# Tuning an antibody against a bacterial Fic protein

The target is the bacterial protein Fic (filamentation induced by cAMP), possibly just one domain of it.

Target sequence: MILDTVNTSTPEVTQEVTPEVRLLSVLASEMTRHQLKEALGLKDDEHFRKTYLLPALDAGLIEMTIPDKPCSSKQKYRLTGKGRQVMA

The binder is an antibody Fv, made of heavy and light variable domains.

Starting design: VH: QVHLVQSGAEVKKPGASVKVSCKASGYSFTVAVFHWVRQAPGQRLEWMGWIDEDNGGTRYSQKFQDRVTITRDTSASTAYMELSSLRSEDTAVYYCALEYVGYDDDHGIIWGQGTMVTVSS VL: DIVMTQSPDSLAVSLGERATINCKSSQNLFDSKNNENYLAWYQQKPGQPPKLLFYWASTRASGVPDRFSGSGSGTDFTLTISSLQAEDVAVYYCHQEYTEPFTFGGGTKVEIK

Backbone model:
Amino acid sequence: MILDTVNTSTPEVTQEVTPEVRLLSVLASEMTRHQLKEALGLKDDEHFRKTYLLPALDAGLIEMTIPDKPCSSKQKYRLTGKGRQVMA
Amino acid sequence: QVHLVQSGAEVKKPGASVKVSCKASGYSFTVAVFHWVRQAPGQRLEWMGWIDEDNGGTRYSQKFQDRVTITRDTSASTAYMELSSLRSEDTAVYYCALEYVGYDDDHGIIWGQGTMVTVSS
Amino acid sequence: DIVMTQSPDSLAVSLGERATINCKSSQNLFDSKNNENYLAWYQQKPGQPPKLLFYWASTRASGVPDRFSGSGSGTDFTLTISSLQAEDVAVYYCHQEYTEPFTFGGGTKVEIK
């Protein structure tokens, strides 16, 4: 038996999901910083904050649930309308 | 561990401005805010305003908002408070304070050593 | 502005005895979102910056000895030192972080009798 296959496949170009879109993909309802970091599988606080959290906040994709007290230890984050549109 | 070091004492004349620096070292937090608080001799503490360390957003006490400017330099880990149009009643120790939330959602605050500003007529 | 009123202005207590400091706010400090009272207690020794003792009325800051306790809710709050030590000589301030401007009490000076 003879197997003879010639493939001329051109793989689709794949783009990595941006860090902030990856954060949106793990955000369920309202989540704390710890929950978000854990869901992303990250160990480094500064990497999480600078690469994921701040870009999502700056782009208006997520918002704090307690915006008048940024340092509340009960702070959580949720999608904005804009963030929901990006994930749609 | 975390330390806040403020600039040295200053003597100013009425009408001048003063800019106090507050350098933070040895910290890593998920959220941080620098507050500025002053204490005139024998008086209670008085909150002046705060700056979000990451985005530079500020809030000011209405008493000071026409004369105070709070800024930061993230590359130097330093916050600044500038008070203009100084009067004798502005003679006080000026404190910076870093309010933070740690990775485990611990809340805390660390104070600088204070900067004496004397306004003499 | 929320007025913070402390009593007494000064307090002399023998070593090992109880010191009780009261703080009253002109407005309710309870935040229903967090289910917490936005009241903090500070200790300040001469020539030193303030040191945080409690936040949210009764949550102990790191490194604060067990002899200190914070209690109360709404508009009435208490800081208690169950057994005064020599190192506890200081001025104590209550502080509200409920709404800007964040205001402090007038202080209570605690001394050894």
């Amino acid at each position: 038996m003879i197997l003879d296959t010639v493939n001329t496949s051109t793989p689709e170009v794949t783009q990595e999901v941006t860090p902030e879109v990856r954060l949106l993909s793990v955000l369920a309802s309202e989540m704390t910083r710890h929950q978000l970091k854990e869901a992303l599988g990250l160990k480094d606080d500064e990497h999480f904050r600078k690469t994921y959290l701040l870009p999502a906040l700056d782009a208006g994709l997520i918002e704090m649930t307690i915006p008048d007290k940024p340092c509340s230890s009960k702070q959580k984050y949720r999608l904005t309308g804009k963030g929901r549109q990006v994930m749609a | 561990q975390v330390h806040l070091v403020q600039s040295g004492a200053e003597v100013k004349k009425p009408g001048a401005s003063v800019k106090v620096s507050c350098k933070a070292s040895g910290y890593s937090f998920t959220v941080a805010v620098f507050h500025w608080v002053r204490q005139a001799p024998g008086q209670r503490l008085e909150w002046m305003g705060w700056i979000d360390e990451d985005n530079g957003g500020t809030r000011y006490s209405q008493k000071f908002q026409d004369r105070v400017t709070i800024t930061r330099d993230t590359s130097a880990s330093t916050a600044y408070m500038e008070l203009s149009s100084l009067r004798s009643e502005d003679t006080a120790v000026y404190y910076c304070a870093l309010e933070y939330v740690g990775y485990d959602d611990d809340h805390g605050i660390i104070w600088g050593q204070g900067t004496m500003v004397t306004v003499s007529s | 502005d929320i007025v913070m009123t402390q009593s007494p202005d000064s307090l002399a207590v023998s070593l090992g005895e109880r010191a009780t400091i009261n703080c009253k706010s002109s407005q309710n400090l309870f935040d229903s979102k967090n289910n917490e009272n936005y009241l903090a207690w500070y200790q300040q020794k001469p020539g030193q910056p303030p040191k945080l003792l409690f936040y949210w009325a009764s949550t102990r800051a790191s490194g604060v000895p067990d002899r200190f306790s914070g209690s109360g809710s709404g508009t009435d709050f208490t800081l208690t030192i169950s057994s005064l030590q020599a190192e506890d000589v200081a001025v104590y301030y209550c502080h509200q972080e409920y709404t800007e401007p964040f205001t402090f009490g007038g202080g209570t000076k605690v001394e050894i009798k």

The site combines a helical face, which includes Arg33, His34, Asp45, Arg49, Leu53, Leu54 and Leu57, with strand residues Met64 and Tyr77 and a loop running from Ile66 to Lys74. Numbering is sequential along each chain, rather than by an antibody convention.

All structures here are models, and every effect on binding is a computed estimate awaiting experiment. Each variant is made from, and compared with, the best design so far, called the reference. The first reference is the starting design, which has no reliable placement on the target.

## 1. Heavy Y103S

Heavy Tyr103 lies in CDR-H3, with no dependable contacts yet. What happens when its aromatic ring gives way to a small serine?

Result: Predicted binding is essentially unchanged, and the reference stays. Serine hydrogen-bonds to the target's Asp45 through both backbone and side chain, but these bonds bring no clear advantage.

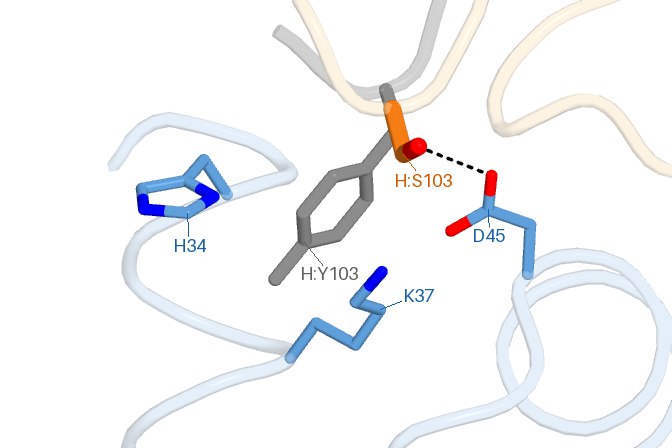
Heavy Y103S near the target's His34, Lys37 and Asp45, with the old side chain gray, the new one orange and target residues blue. Each close-up shows one of several predicted models, with close polar atoms joined by dashes; only those that persist from model to model count as bonds in the text.

## 2. Heavy Y103R and H107N

This variant puts arginine in place of heavy Tyr103 and asparagine in place of heavy His107, both in CDR-H3 and without known partners. How does the loop fare with an added positive charge and two fewer rings?

Result: The pair is predicted to be harmful and is dropped. The antibody still finds no settled position, so contacts cannot say which mutation is responsible.

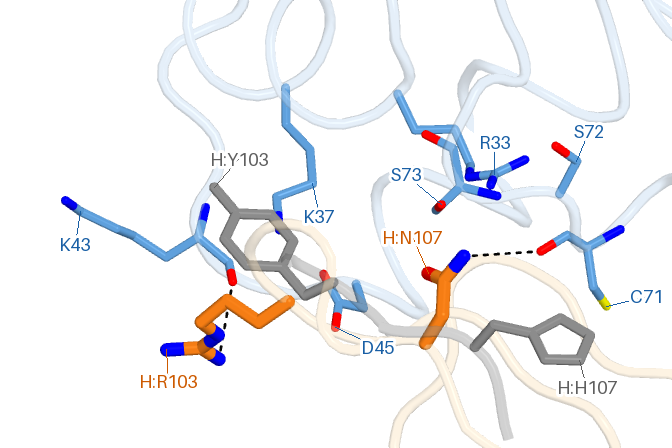
Heavy Y103R and H107N, with target residues including Arg33, Asp45 and Cys71.

## 3. Light D31T

Light Asp31, in CDR-L1, also has no established partner. Does it matter if neutral, branched threonine replaces this acid?

Result: The mutation is expected to hurt, so aspartate stays. Its charge or its influence on loop shape may be useful, though the placement is too uncertain to tell.

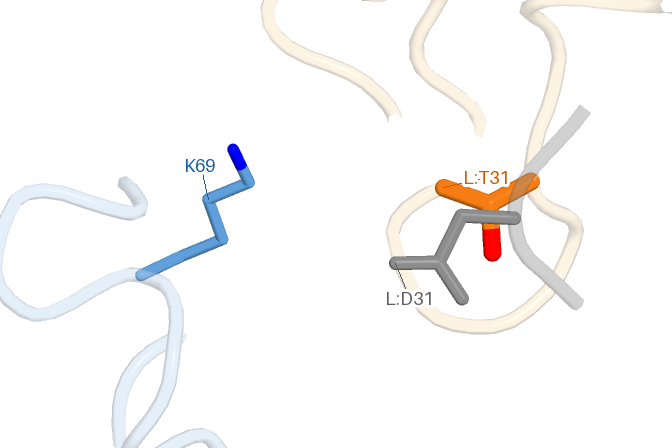
Light D31T with the target's Lys69.

## 4. Heavy V31G

Heavy Val31 sits in CDR-H1, its contacts still undefined. What follows from removing the side chain altogether?

Result: The mutation is predicted to be harmless but offers no gain, and valine is kept. The binding arrangement remains unresolved.

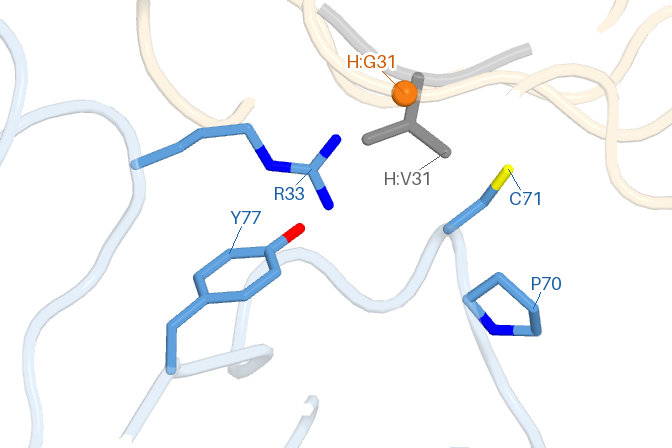
Heavy V31G with the target's Arg33, Pro70, Cys71 and Tyr77.

## 5. Light E97K and Y98W

Light Glu97 and Tyr98 are neighbors in CDR-L3, neither with reliable contacts. What comes of reversing the charge of the first and enlarging the ring of the second?

Result: Predicted binding is reduced, and both mutations are discarded. No trustworthy complex emerges. A lysine might be unwelcome near the lysines of the target's loop, but the added bulk could equally be responsible.

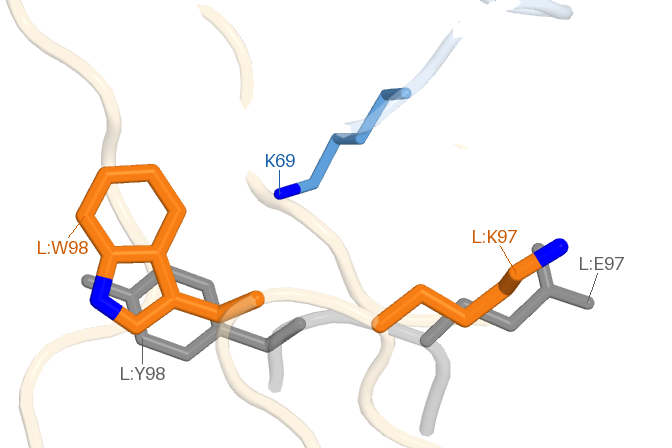
Light E97K and Y98W with the target's Lys69.

## 6. Heavy N55D and light Y98V

Heavy Asn55 in CDR-H2 becomes an acid, while light Tyr98 shrinks to valine. Neither has a defined partner beforehand. How does this combination compare?

Result: The variant is superior by the score and becomes the reference, now with a placement that can be interpreted. The backbone of light Val98 hydrogen-bonds to the target's Lys69, and heavy Asp55 grazes the target's Leu57 and Met64. A smaller side chain may let CDR-L3 approach the target, though either mutation could account for the gain.

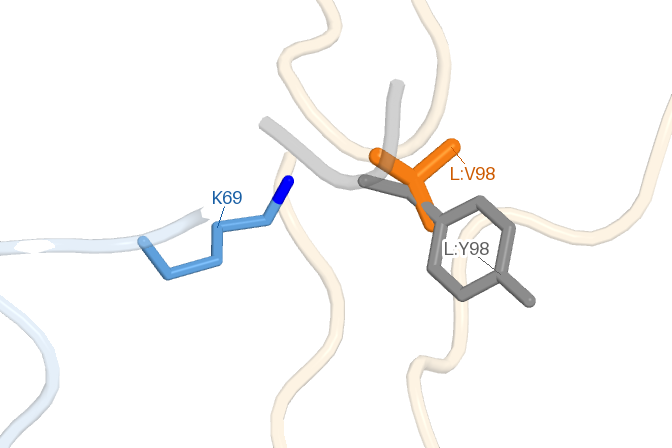
Light Y98V with the target's Lys69.

## 7. Heavy D105P

Heavy Asp105, in CDR-H3, hydrogen-bonds to the target's His34. What does a rigid proline do here?

Result: The predicted effect is strongly negative, and the mutation is rejected. The complex loses its reliable arrangement. Proline cannot reproduce the carboxylate's hydrogen bond and also restricts the backbone, so lost chemistry and a distorted loop are both plausible causes.

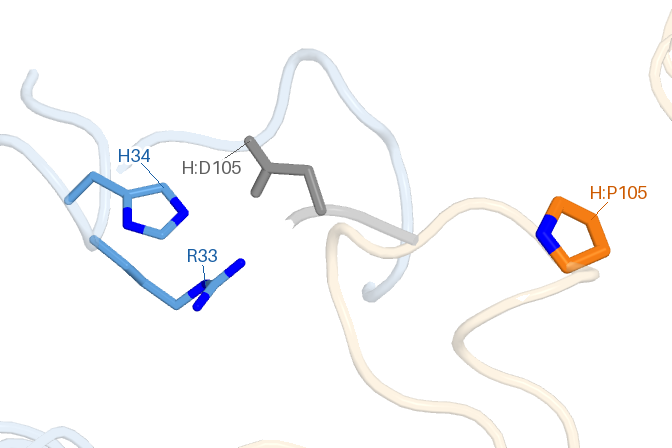
Heavy D105P laid onto the reference's pose, with the target's Arg33 and His34.

## 8. Heavy Y100D

Heavy Tyr100, also in CDR-H3, only brushes the target's Cys71. What is the effect of exchanging it for aspartate?

Result: Predicted binding is greatly reduced, and the placement again becomes uncertain, so tyrosine stays. Such a faint contact hardly explains the loss. The ring may support the loop's shape, or a charge may be poorly tolerated here.

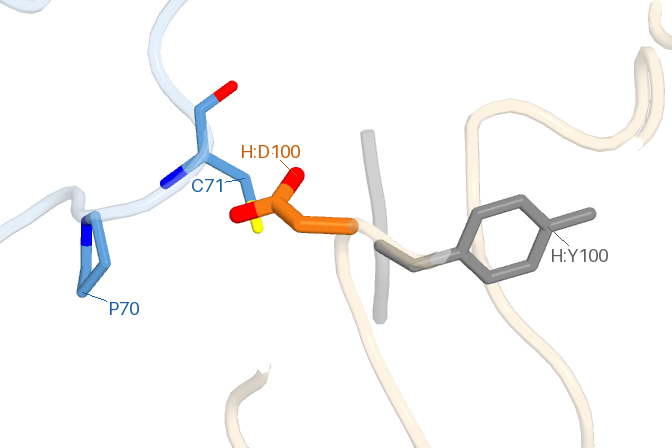
Heavy Y100D laid onto the reference's pose, with the target's Pro70 and Cys71.

## 9. Heavy D54M

Heavy Asp54, in CDR-H2, forms a salt bridge with the target's Arg49 and rests against its Leu54. What happens when flexible, nonpolar methionine takes over?

Result: The mutation is predicted to be helpful and is carried forward. Methionine lies across the target's Leu53, Leu54 and Leu57, a greasy patch that probably suits it better than an acid.

The target's Arg49 finds other partners: a salt bridge from heavy Glu53 and a backbone hydrogen bond from heavy Thr30. Heavy Asp105 gains a salt bridge to the target's Arg33, while heavy Val31 loses its packing on that arginine.

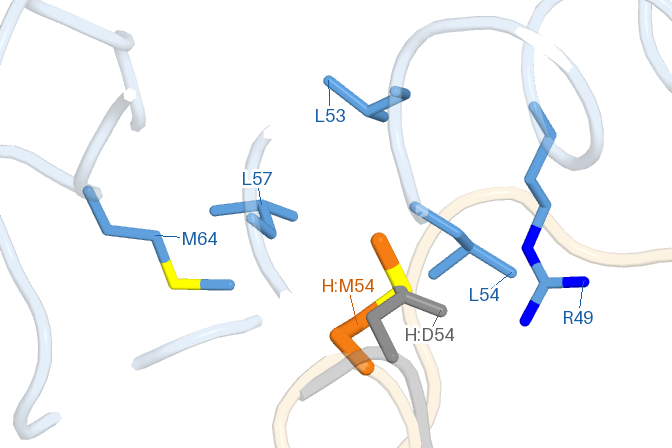
Heavy D54M with the target's Arg49, Leu53, Leu54, Leu57 and Met64.

## 10. Heavy M54E and H107F

Heavy Met54 covers the leucine patch, and heavy His107 lightly touches the target's Cys71. How do glutamate at the first position and phenylalanine at the second perform?

Result: This variant is inferior by the score and is set aside. Phenylalanine does pack against the target's Cys71, but glutamate retains only Leu54 of the patch, and heavy Asp105 loses its salt bridge to the target's Arg33. Returning an acid to a hydrophobic surface is a likely cost, although the pairing prevents a firm assignment.

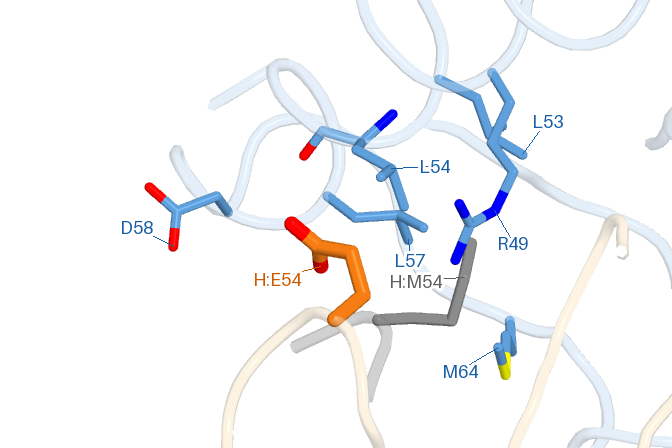
Heavy M54E with the target's Arg49, Leu53, Leu54, Leu57, Asp58 and Met64.

## 11. Heavy Y103F and light D31G

Heavy Tyr103 rests on the target's Asp45, and light Asp31 is in marginal contact with the target's Lys69. What if the tyrosine loses its hydroxyl and the aspartate its whole side chain?

Result: The pair is expected to hurt badly and is not kept. Phenylalanine contacts the target's Lys37, Asp45 and Phe48, while glycine has no lasting partner. Heavy Thr30 loses its bond to the target's Arg49, and heavy Asp105 its packing on the target's His34.

Since light D31T alone was also unfavorable, removing that aspartate may contribute, but the missing hydroxyl cannot be ruled out.

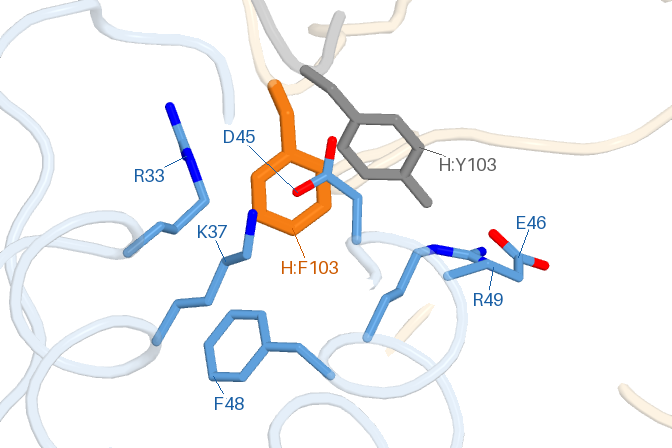
Heavy Y103F with target residues including Lys37, Asp45, Phe48 and Arg49.

## 12. Heavy W50G

Heavy Trp50, in CDR-H2, lies against the target's Asp68 and Pro70. How does the interface respond to glycine?

Result: The predicted effect is large and negative, so tryptophan remains. Glycine makes no persistent contact, and the bond from heavy Thr30 to the target's Arg49 disappears too. Aromatic rings pack well against proline, and this one probably helps hold the target's loop in position.

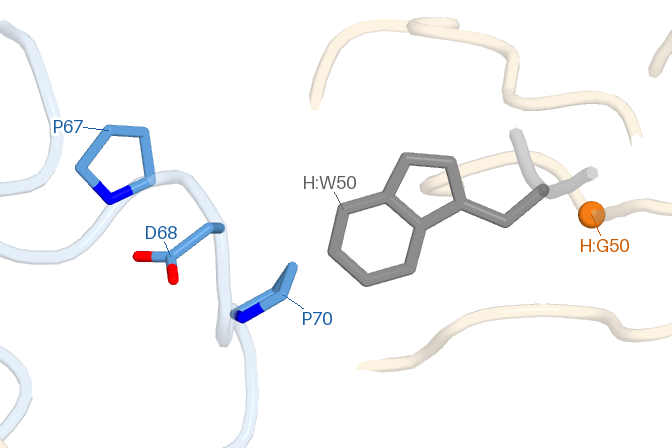
Heavy W50G with the target's Pro67, Asp68 and Pro70.

## 13. Heavy V31T and light F102Y

Heavy Val31 packs against the target's Pro70 and Cys71, whereas light Phe102, in CDR-L3, has no consistent partner. What comes of giving each position a hydroxyl?

Result: Predicted binding is improved, and both mutations join the reference. Threonine, shaped much like valine, preserves the packing, while tyrosine hydrogen-bonds to the target's Lys69. Light Glu97 gains a salt bridge to the same lysine. Light Asn34 now packs on the target's Ile66, and heavy Tyr103 on its Arg49.

The richer polar network around the lysine is an appealing explanation, but neither mutation is tested alone.

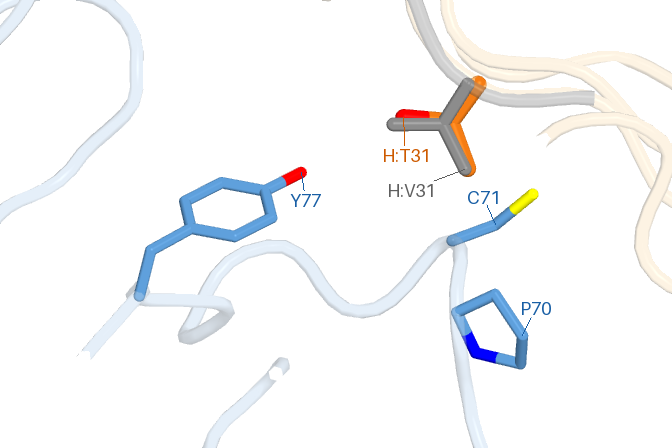
Heavy V31T with the target's Pro70, Cys71 and Tyr77.

## 14. Heavy D52N

Heavy Asp52, in CDR-H2, sits against the target's Pro70. What happens with asparagine, similar in shape but uncharged?

Result: The mutation is expected to help and is adopted. Packing on the proline persists, and light Asn34 loses its contact with the target's Ile66, so the contacts do not explain the gain. A neutral amide may be easier to bury beside a nonpolar ring.

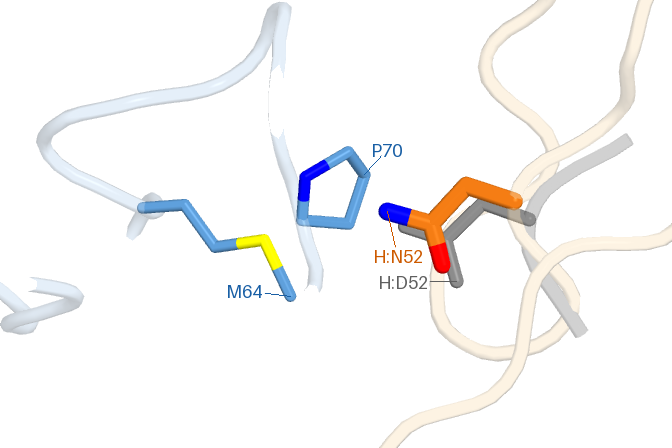
Heavy D52N with the target's Met64 and Pro70.

## 15. Light S58D and Y102R

Light Ser58, in CDR-L2, has no regular contact with the target, and light Tyr102 hydrogen-bonds to the target's Lys69. How do an acid and a base fare in their respective places?

Result: Predicted binding is about unchanged, and the reference stands. The aspartate finds no steady partner, while arginine bonds to the backbone of the target's Asp68. A backbone hydrogen bond to the target's Lys69 shifts from light Glu97 to light Val98. These exchanges may roughly cancel.

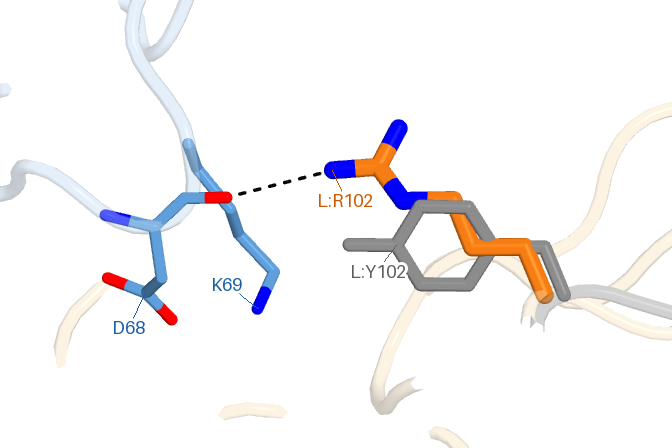
Light Y102R with the target's Asp68 and Lys69.

## 16. Heavy G102A

Heavy Gly102, in CDR-H3, hydrogen-bonds through its backbone to the target's Arg33. What does adding a methyl group do?

Result: The mutation is predicted to be harmless, with no benefit, so glycine is retained. Alanine makes the same bond, as is reasonable for an interaction that needs no side chain.

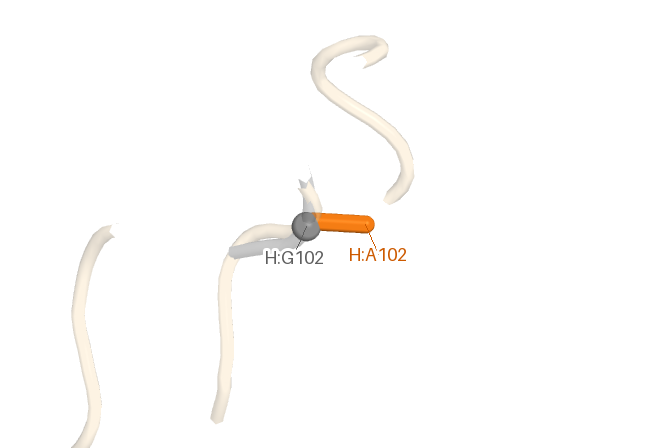
Heavy G102A, with no target residue close enough to be drawn.

## The resulting design

The best design is variant 14, carrying heavy V31T, D52N, D54M and N55D with light Y98V and F102Y. Its predicted binding is greatly improved over the start, and its interface is modeled with confidence.

Final design: VH: QVHLVQSGAEVKKPGASVKVSCKASGYSFTTAVFHWVRQAPGQRLEWMGWINEMDGGTRYSQKFQDRVTITRDTSASTAYMELSSLRSEDTAVYYCALEYVGYDDDHGIIWGQGTMVTVSS VL: DIVMTQSPDSLAVSLGERATINCKSSQNLFDSKNNENYLAWYQQKPGQPPKLLFYWASTRASGVPDRFSGSGSGTDFTLTISSLQAEDVAVYYCHQEVTEPYTFGGGTKVEIK

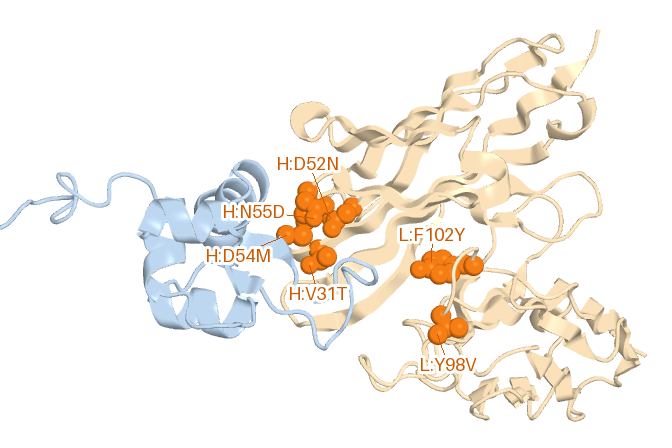
The whole final complex, with the target pale blue, the binder pale orange and side chains that differ from the start shown as orange spheres.

## What this target wants

On the helices, the predictions favor a flexible hydrophobic side chain at heavy 54, covering the target's Leu53, Leu54, Leu57 and Met64. Acids suit the basic residues nearby: heavy Glu53 pairs with the target's Arg49, and heavy Asp105 with its Arg33 and His34. Backbone bonds from CDR-H1 and CDR-H3 also hold these arginines.

On the target's loop, the models favor close packing around Pro70 and Cys71, with a large aromatic at heavy 50, a neutral amide at heavy 52 and compact branched residues at heavy 31, 33 and 101. The target's Lys69 is served by an acid at light 97 and a hydrogen-bonding side chain at light 102.

The predictions argue against an acid on the leucine patch, proline at heavy 105, glycine at heavy 50, and giving up heavy Tyr100 or light Asp31, even though those two made only faint contact with the target.